# Minibinder design review: an archaeal YlbF family regulator

The target was a YlbF family regulator from Archaea.

Target sequence: MEMPLSEVIDRFVIVRLKMERIKTEDKKEEYKHYKKVIEDYKKQGFNIKQEWIDKLYETNRKIWDLEHDIRKGKEGLLGLEEVGRRAIQIREINKIRIAIKNEIVEATGSGFKDIKMNHASA

Starting binder: SDDDDDDDEAGEEELQKLEADFKEALESGDWEDEDELADAISKFAEEAKKNGLFSRFLDFLLKEMS

Co-folded model of the target and the binder:
Amino acid sequence: MEMPLSEVIDRFVIVRLKMERIKTEDKKEEYKHYKKVIEDYKKQGFNIKQEWIDKLYETNRKIWDLEHDIRKGKEGLLGLEEVGRRAIQIREINKIRIAIKNEIVEATGSGFKDIKMNHASA
Amino acid sequence: SDDDDDDDEAGEEELQKLEADFKEALESGDWEDEDELADAISKFAEEAKKNGLFSRFLDFLLKEMS
């Protein structure tokens, strides 16, 4: 059927981040698409909290920066110990990202909380 | 000769072994101590570097942590 609101918001903030960091014109249409989908949800009566958008953006931004740091390791610009530390931070922040998405599903009923999503939050 | 292809096959087999050992270490270890886990990851990365597999290992690592 249609994409769950939690997934729409997550993709929206990821595309926004890509536009800011990569500055590619082909993401403009994708950004407009997800922005319109969010507005359509609001017209349907869903209460979309700005804090969800802000939290998902911040967690995705942190993951983006950490992945960028690890890629510096390919160029010899990050020591091996720091590769390990960044990897762990990515893993932990990704758990937080998933928990936020599950919160949105619980609060809105948009999409399905399946057993796999609930197990990933545990 | 076909024996010269052992370097490419050995490299791929070594990468697969490194990836499997890494996954097993993640699953079998008690990693509530982030410093110990980070140190373990760094040792796997060092092993990859010694075998000429560093860049490929980092790509694998980013996938595993996401």

All structures and binding outcomes described here were computed, not measured.

## The helical contacts around target A87

Round 1 combined E46A and L61H. Bearing these substitutions, the binder was predicted to bind far less strongly than the starting design. Binder E46, in helix 2, had rested against the target's L80, and L61, in helix 3, against its A87. The variant had no reliable modelled placement. A polar histidine may have suited the A87 surface poorly, but the shortening at position 46 could also have contributed.

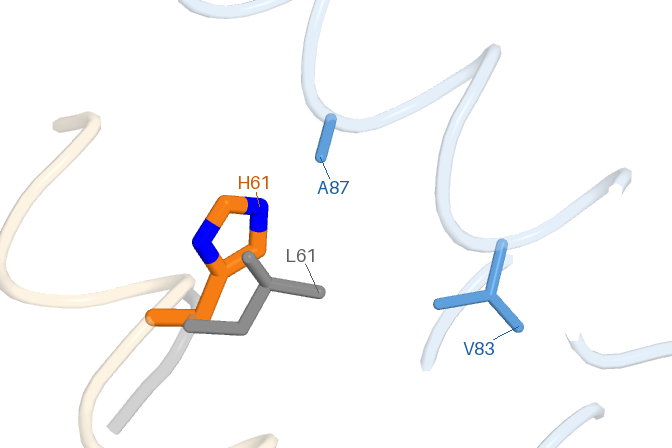
L61H beside target V83 and A87, with the old side chain in gray, the new one in orange and target residues in blue. In every panel, a dashed line is a polar contact in that particular model; the text follows the consensus of the predictions, so the two can differ.

Round 2 tried I41K alone. Against the target, it made for a much worse predicted binder. I41, in helix 2, had covered the target's G84, A87 and I88, and with lysine the complex could not be modelled convincingly. That patch offers little to compensate a buried charge, which probably explained the loss.

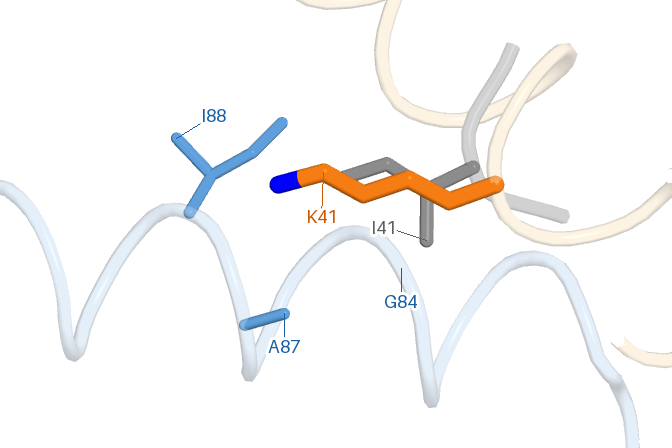
I41K with target G84, A87 and I88.

Round 3 paired A38K with I41N, and the variant lost much of its predicted affinity. Binder A38 had sat against the target's G84 and R85, a helical turn from I41. No dependable binding mode emerged. Lysine may have been too large and too near the positive R85, while asparagine again put a polar group at position 41.

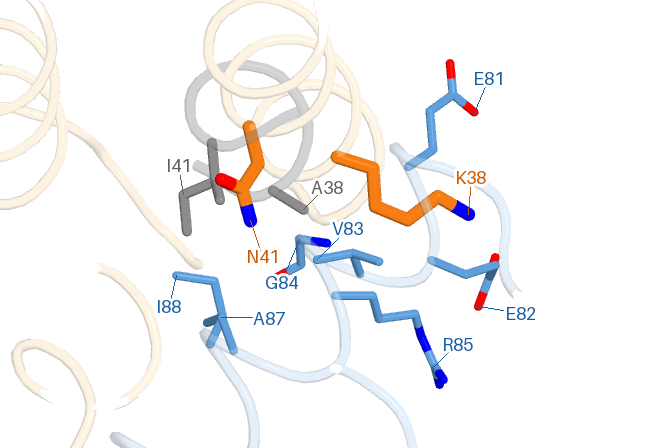
A38K and I41N with target residues including G84, R85, A87 and I88.

## The loop near target R91 and the adjoining helices

Round 4 introduced W31D. With this substitution, the binder was predicted to bind more strongly, and it became the incumbent. The loop tryptophan had made no consistent contact, whereas aspartate formed a salt bridge and a backbone hydrogen bond with the target's R91. Complementary charge was the likely benefit, although other contacts moved too. Binder K49 gained a hydrogen bond to the target's G73 backbone, L58 and D59 switched from target K74 to R71, and L62 left target I70.

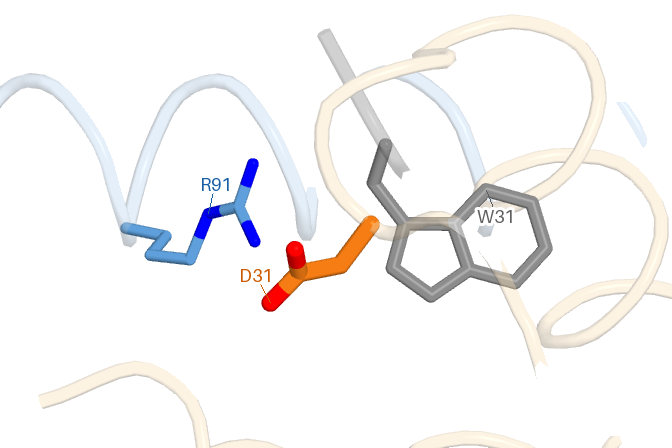
W31D with target R91.

In round 5, L37V and F54K together made for a far worse predicted binder. L37, in helix 2, had touched the target's I88, while the F54 ring in helix 3 had lain across its G73, K74 and L80. The variant's position on the target was uncertain. Replacing the ring with a positive charge near K74 was a plausible cause, but this round could not separate the mutations.

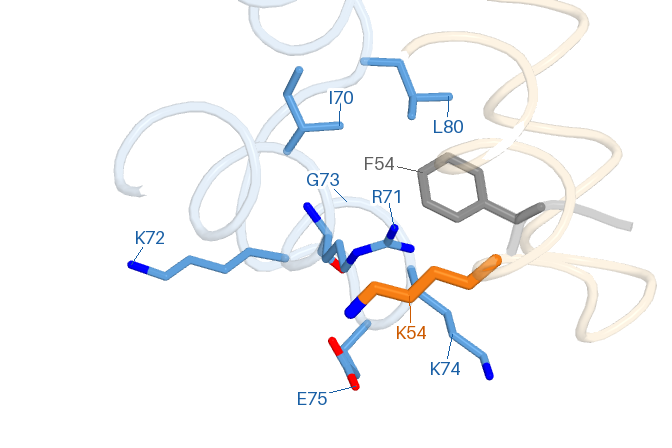
F54K, overlaid on the incumbent's pose, with target residues including G73, K74 and L80.

Round 6 tested L58W, and predicted affinity fell sharply. This helix 3 leucine had contacted the target's I70 and R71. Tryptophan kept I70 and reached V83, A87 and I90, but binder K49 and F54 both lost target G73, and A38 lost target R85. The large ring may have disturbed the surrounding fit despite its wider hydrophobic reach.

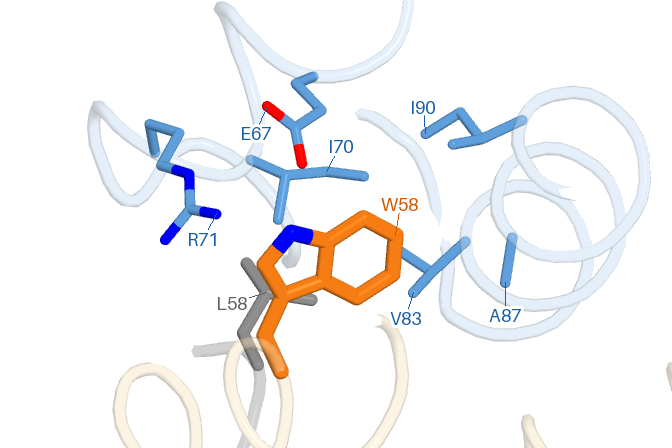
L58W with target E67, I70, R71, V83, A87 and I90.

Round 7 brought E34R and L62I. Bearing both, the binder was expected to bind more strongly, and it replaced the incumbent. In helix 2, E34 had been close to the target's like-charged E92. Arginine kept the contact with target I88 and presumably relieved the repulsion, though it formed no salt bridge. In helix 3, L62 had touched target E67, and isoleucine added I70 and R71.

The binder also shifted, bringing its L26 against target R91 and giving D31 a salt bridge to target K95. D31's backbone bond and the K49 and F54 contacts with target G73 disappeared. Neither mutation could be credited alone.

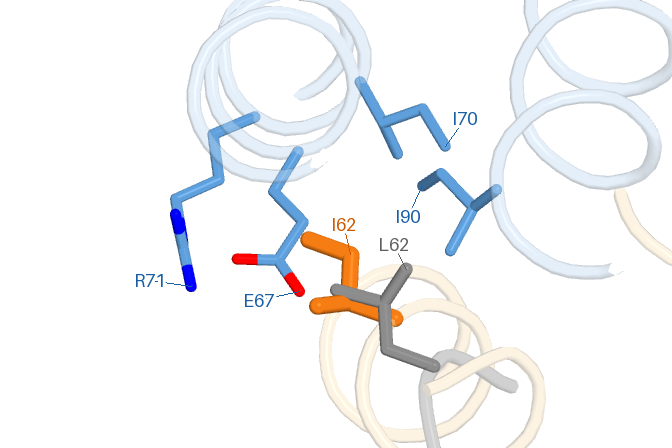
L62I with target E67, I70, R71 and I90.

Round 8 combined L26Y and F54R, which made for a much worse binder in the prediction. L26, in helix 1, had leaned on the target's R91, and F54 on its L80. No trustworthy complex was obtained. As in round 5, a positive side chain had replaced F54, suggesting that this site preferred a nonpolar ring, although each attempt included another mutation.

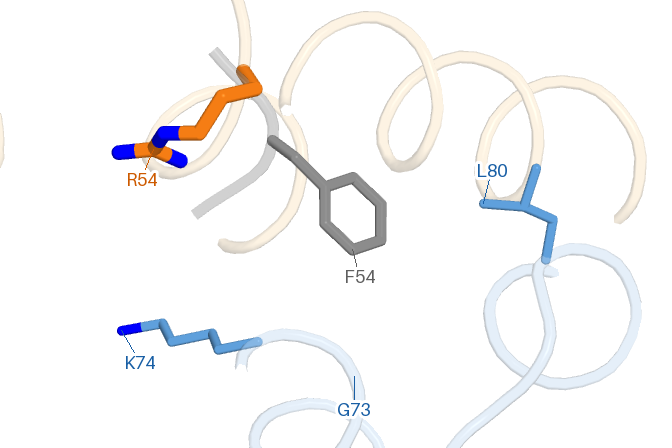
F54R, overlaid on the incumbent's pose, with target G73, K74 and L80.

Round 9 tried L37V by itself, and the variant lost predicted affinity. Valine still touched the target's I88, but binder D31 lost its salt bridges to target R91 and K95, and L26 left R91. Gains, including D31's backbone bond to R91 and a bridge from binder E32 to K95, apparently did not compensate. The shorter side chain may have altered how this end of the binder sat. The milder loss hinted that F54K had contributed in round 5, albeit on a different incumbent.

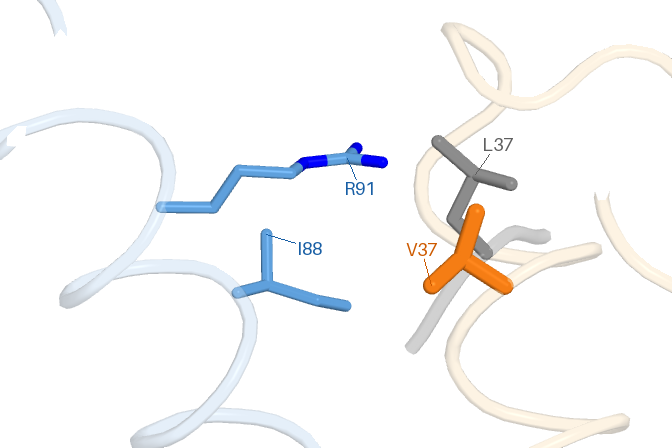
L37V with target I88 and R91.

## Helix 1 and the end of helix 3

Round 10 paired L26D with I62K. With these substitutions, the binder was predicted to bind far less strongly, and its placement was unresolved. L26 had contacted the target's R91, and I62 its E67, I70 and R71. Each new charge had a potential partner, but lysine would also have faced the nonpolar I70 and positive R71. Lost hydrophobic packing at either site could have been responsible.

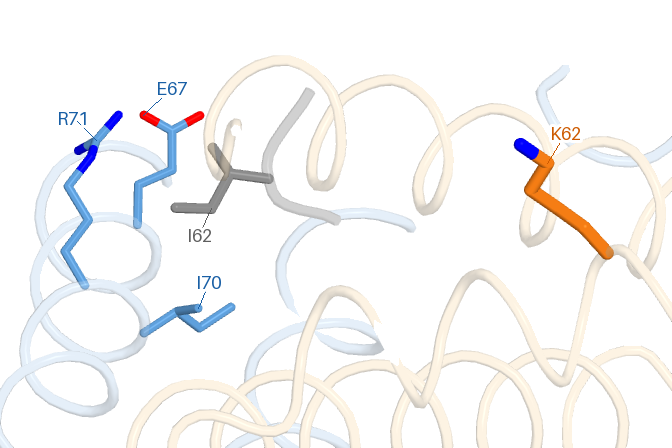
I62K, overlaid on the incumbent's pose, with target E67, I70 and R71.

In round 11, E27N and L61F made for a far worse predicted binder, again with no reliable binding mode. E27, in helix 1, had lacked a persistent target contact, while L61 had met the target's A87. Suspicion therefore fell on crowding by phenylalanine, though an indirect effect of E27N remained possible.

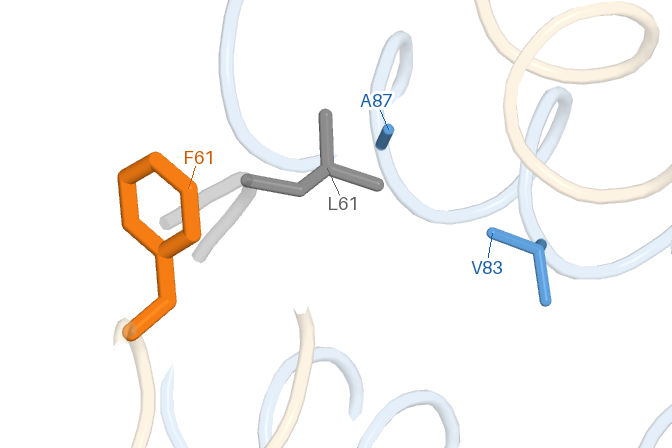
L61F, overlaid on the incumbent's pose, with target V83 and A87.

Round 12 tested M65F, and the variant lost a great deal of predicted affinity. Methionine, late in helix 3, had fitted against the target's A87, I90 and R91, and phenylalanine no longer touched I90. Binder R34 also left target I88 and L26 left R91, while the loop's polar contacts rearranged. A rigid ring probably followed this surface less well than a flexible chain.

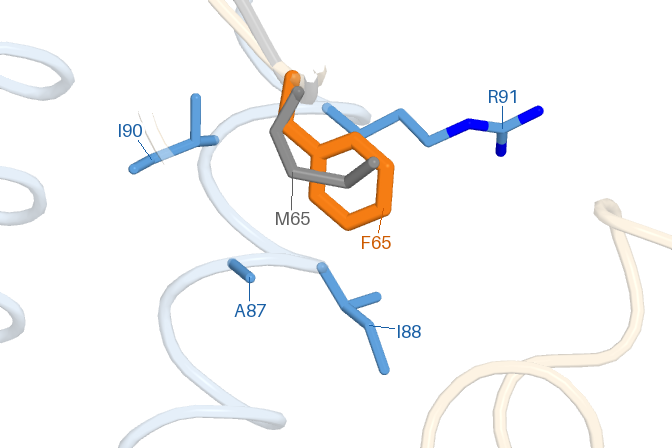
M65F with target A87, I88, I90 and R91.

Round 13 combined L26E and S66H. Bearing them, the binder was predicted to bind less strongly. E26 exchanged packing on the target's R91 for a salt bridge, and the terminal histidine kept serine's hydrogen bond to target E67 and backbone bond to N94. Elsewhere, binder L37 gained target R91, but A38 lost G84 and L58 lost V83. The contacts gave no clear cause, though a new salt bridge was evidently no guarantee of improvement.

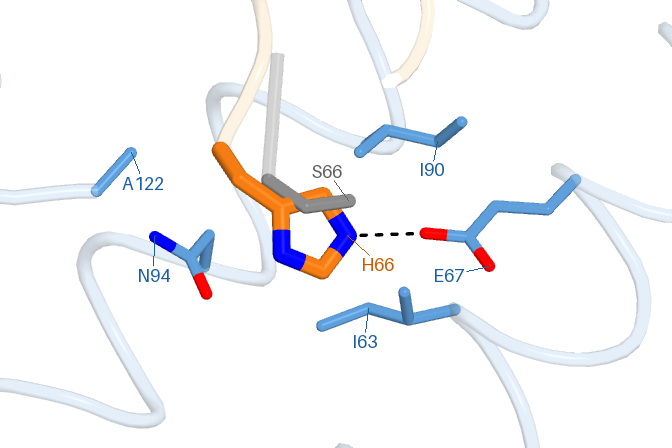
S66H with target I63, E67, I90, N94 and A122.

In round 14, L26I and L61Q made for a much worse predicted binder. The leucines had contacted the target's R91 and A87, respectively, and the variant could not be positioned with confidence. Polar glutamine was the more drastic change. Histidine, phenylalanine and glutamine at position 61 had now all accompanied large losses, suggesting a need for leucine's size and nonpolar character, although none was tested alone.

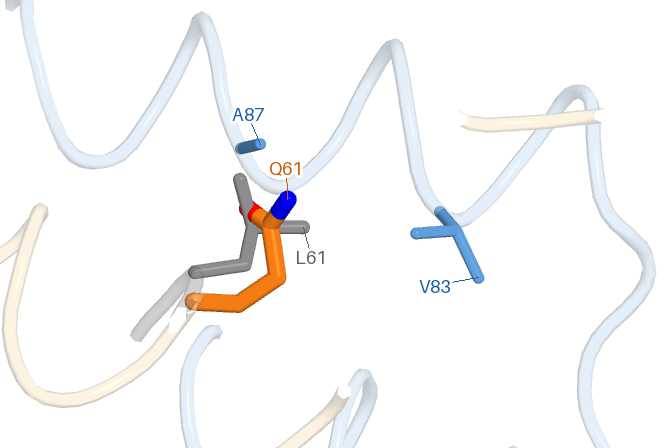
L61Q, overlaid on the incumbent's pose, with target V83 and A87.

## The contacts with target E92, I70 and L80

Round 15 introduced R34K and L58M. The variant gained predicted affinity and became the incumbent. K34 kept arginine's contact with the target's I88 and added packing and a salt bridge with E92. M58 retained target I70 and V83 but gave up leucine's contacts with G73 and K74. Binder D31 and K49 recovered their hydrogen bonds involving target R91 and G73, and F54 reached target R71, while the L26 contact and D31's bridge to K95 were lost. Charge pairing and a more adaptable side chain at 58 could both have helped.

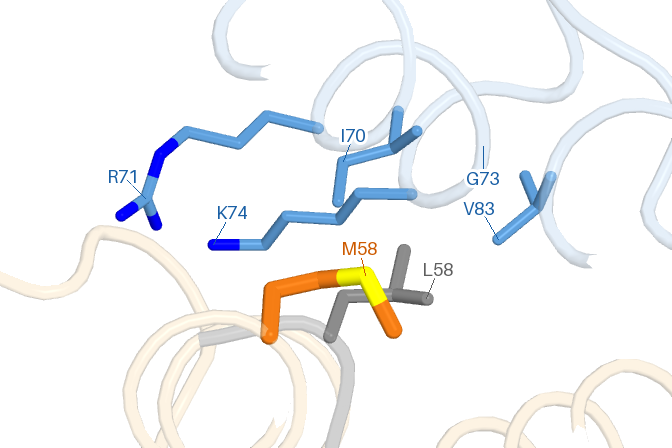
L58M with target I70, R71, G73, K74 and V83.

Round 16 tried S42W. With it, the binder was expected to bind far less strongly. This helix 2 serine had hydrogen-bonded to the backbone of the target's L80, whereas tryptophan only lay against L80 and E81. The contacts that D31, K49 and F54 had gained in round 15 disappeared, despite new ones elsewhere. Added bulk and the missing hydrogen bond probably both counted.

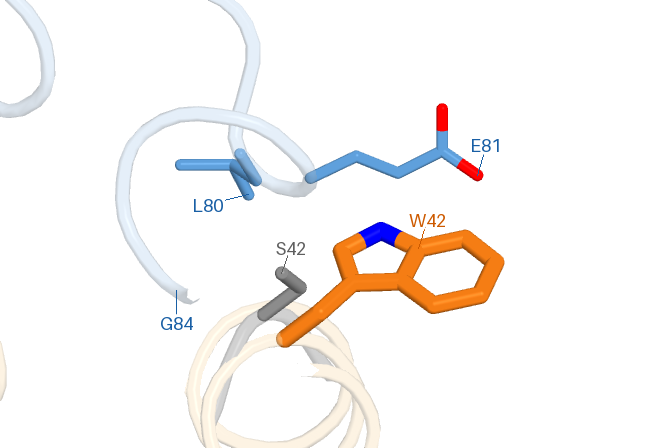
S42W with target L80, E81 and G84.

Round 17 restored arginine with K34R, which made for a far worse predicted binder. Like lysine, arginine touched the target's I88 and formed a salt bridge with E92, so the local contacts did not explain the difference. The same D31, K49 and F54 contacts were lost as in round 16, suggesting a change in overall seating. Arginine had been part of the gain in round 7, but alongside M58, lysine was strongly preferred.

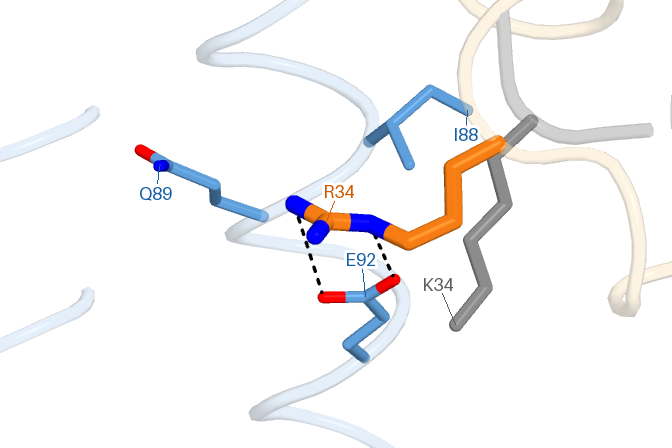
K34R with target I88, Q89 and E92.

## The design and the target's preferences

The round 15 incumbent was the best overall, carrying W31D, E34K, L58M and L62I. Its interface was modelled with confidence, and it was predicted to bind far more strongly than the starting design.

Final binder: SDDDDDDDEAGEEELQKLEADFKEALESGDDEDKDELADAISKFAEEAKKNGLFSRFMDFLIKEMS

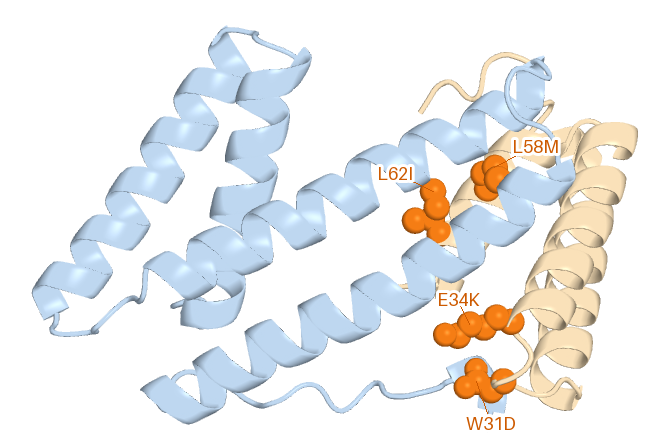
The whole final complex, with the target in pale blue, the binder in pale orange and side chains that differ from the start as orange spheres.

The predictions favored a closely fitted nonpolar core from binder helices 2 and 3. L37, I41, L61 and M65 covered the target's A87, I88 and I90, with the small A38 against G84. M58 and I62 met target I70, and the F54 ring lay over G73, K74 and L80. Single mutations supported L37, I41 and M65 directly, while the case for A38, F54, L61 and I62 rested on paired changes.

Around that core, the predictions favored aspartate at binder position 31 for target R91, lysine at 34 for target E92, and a small hydrogen-bonding serine at 42 for the L80 backbone. Binder K49 and D59 added polar contacts with target G73 and R71, but were never varied. The predictions argued against charged or polar replacements in the core, shortening L37, large rings at 42, 58, 65 and probably 61, and treating arginine as interchangeable with lysine at 34.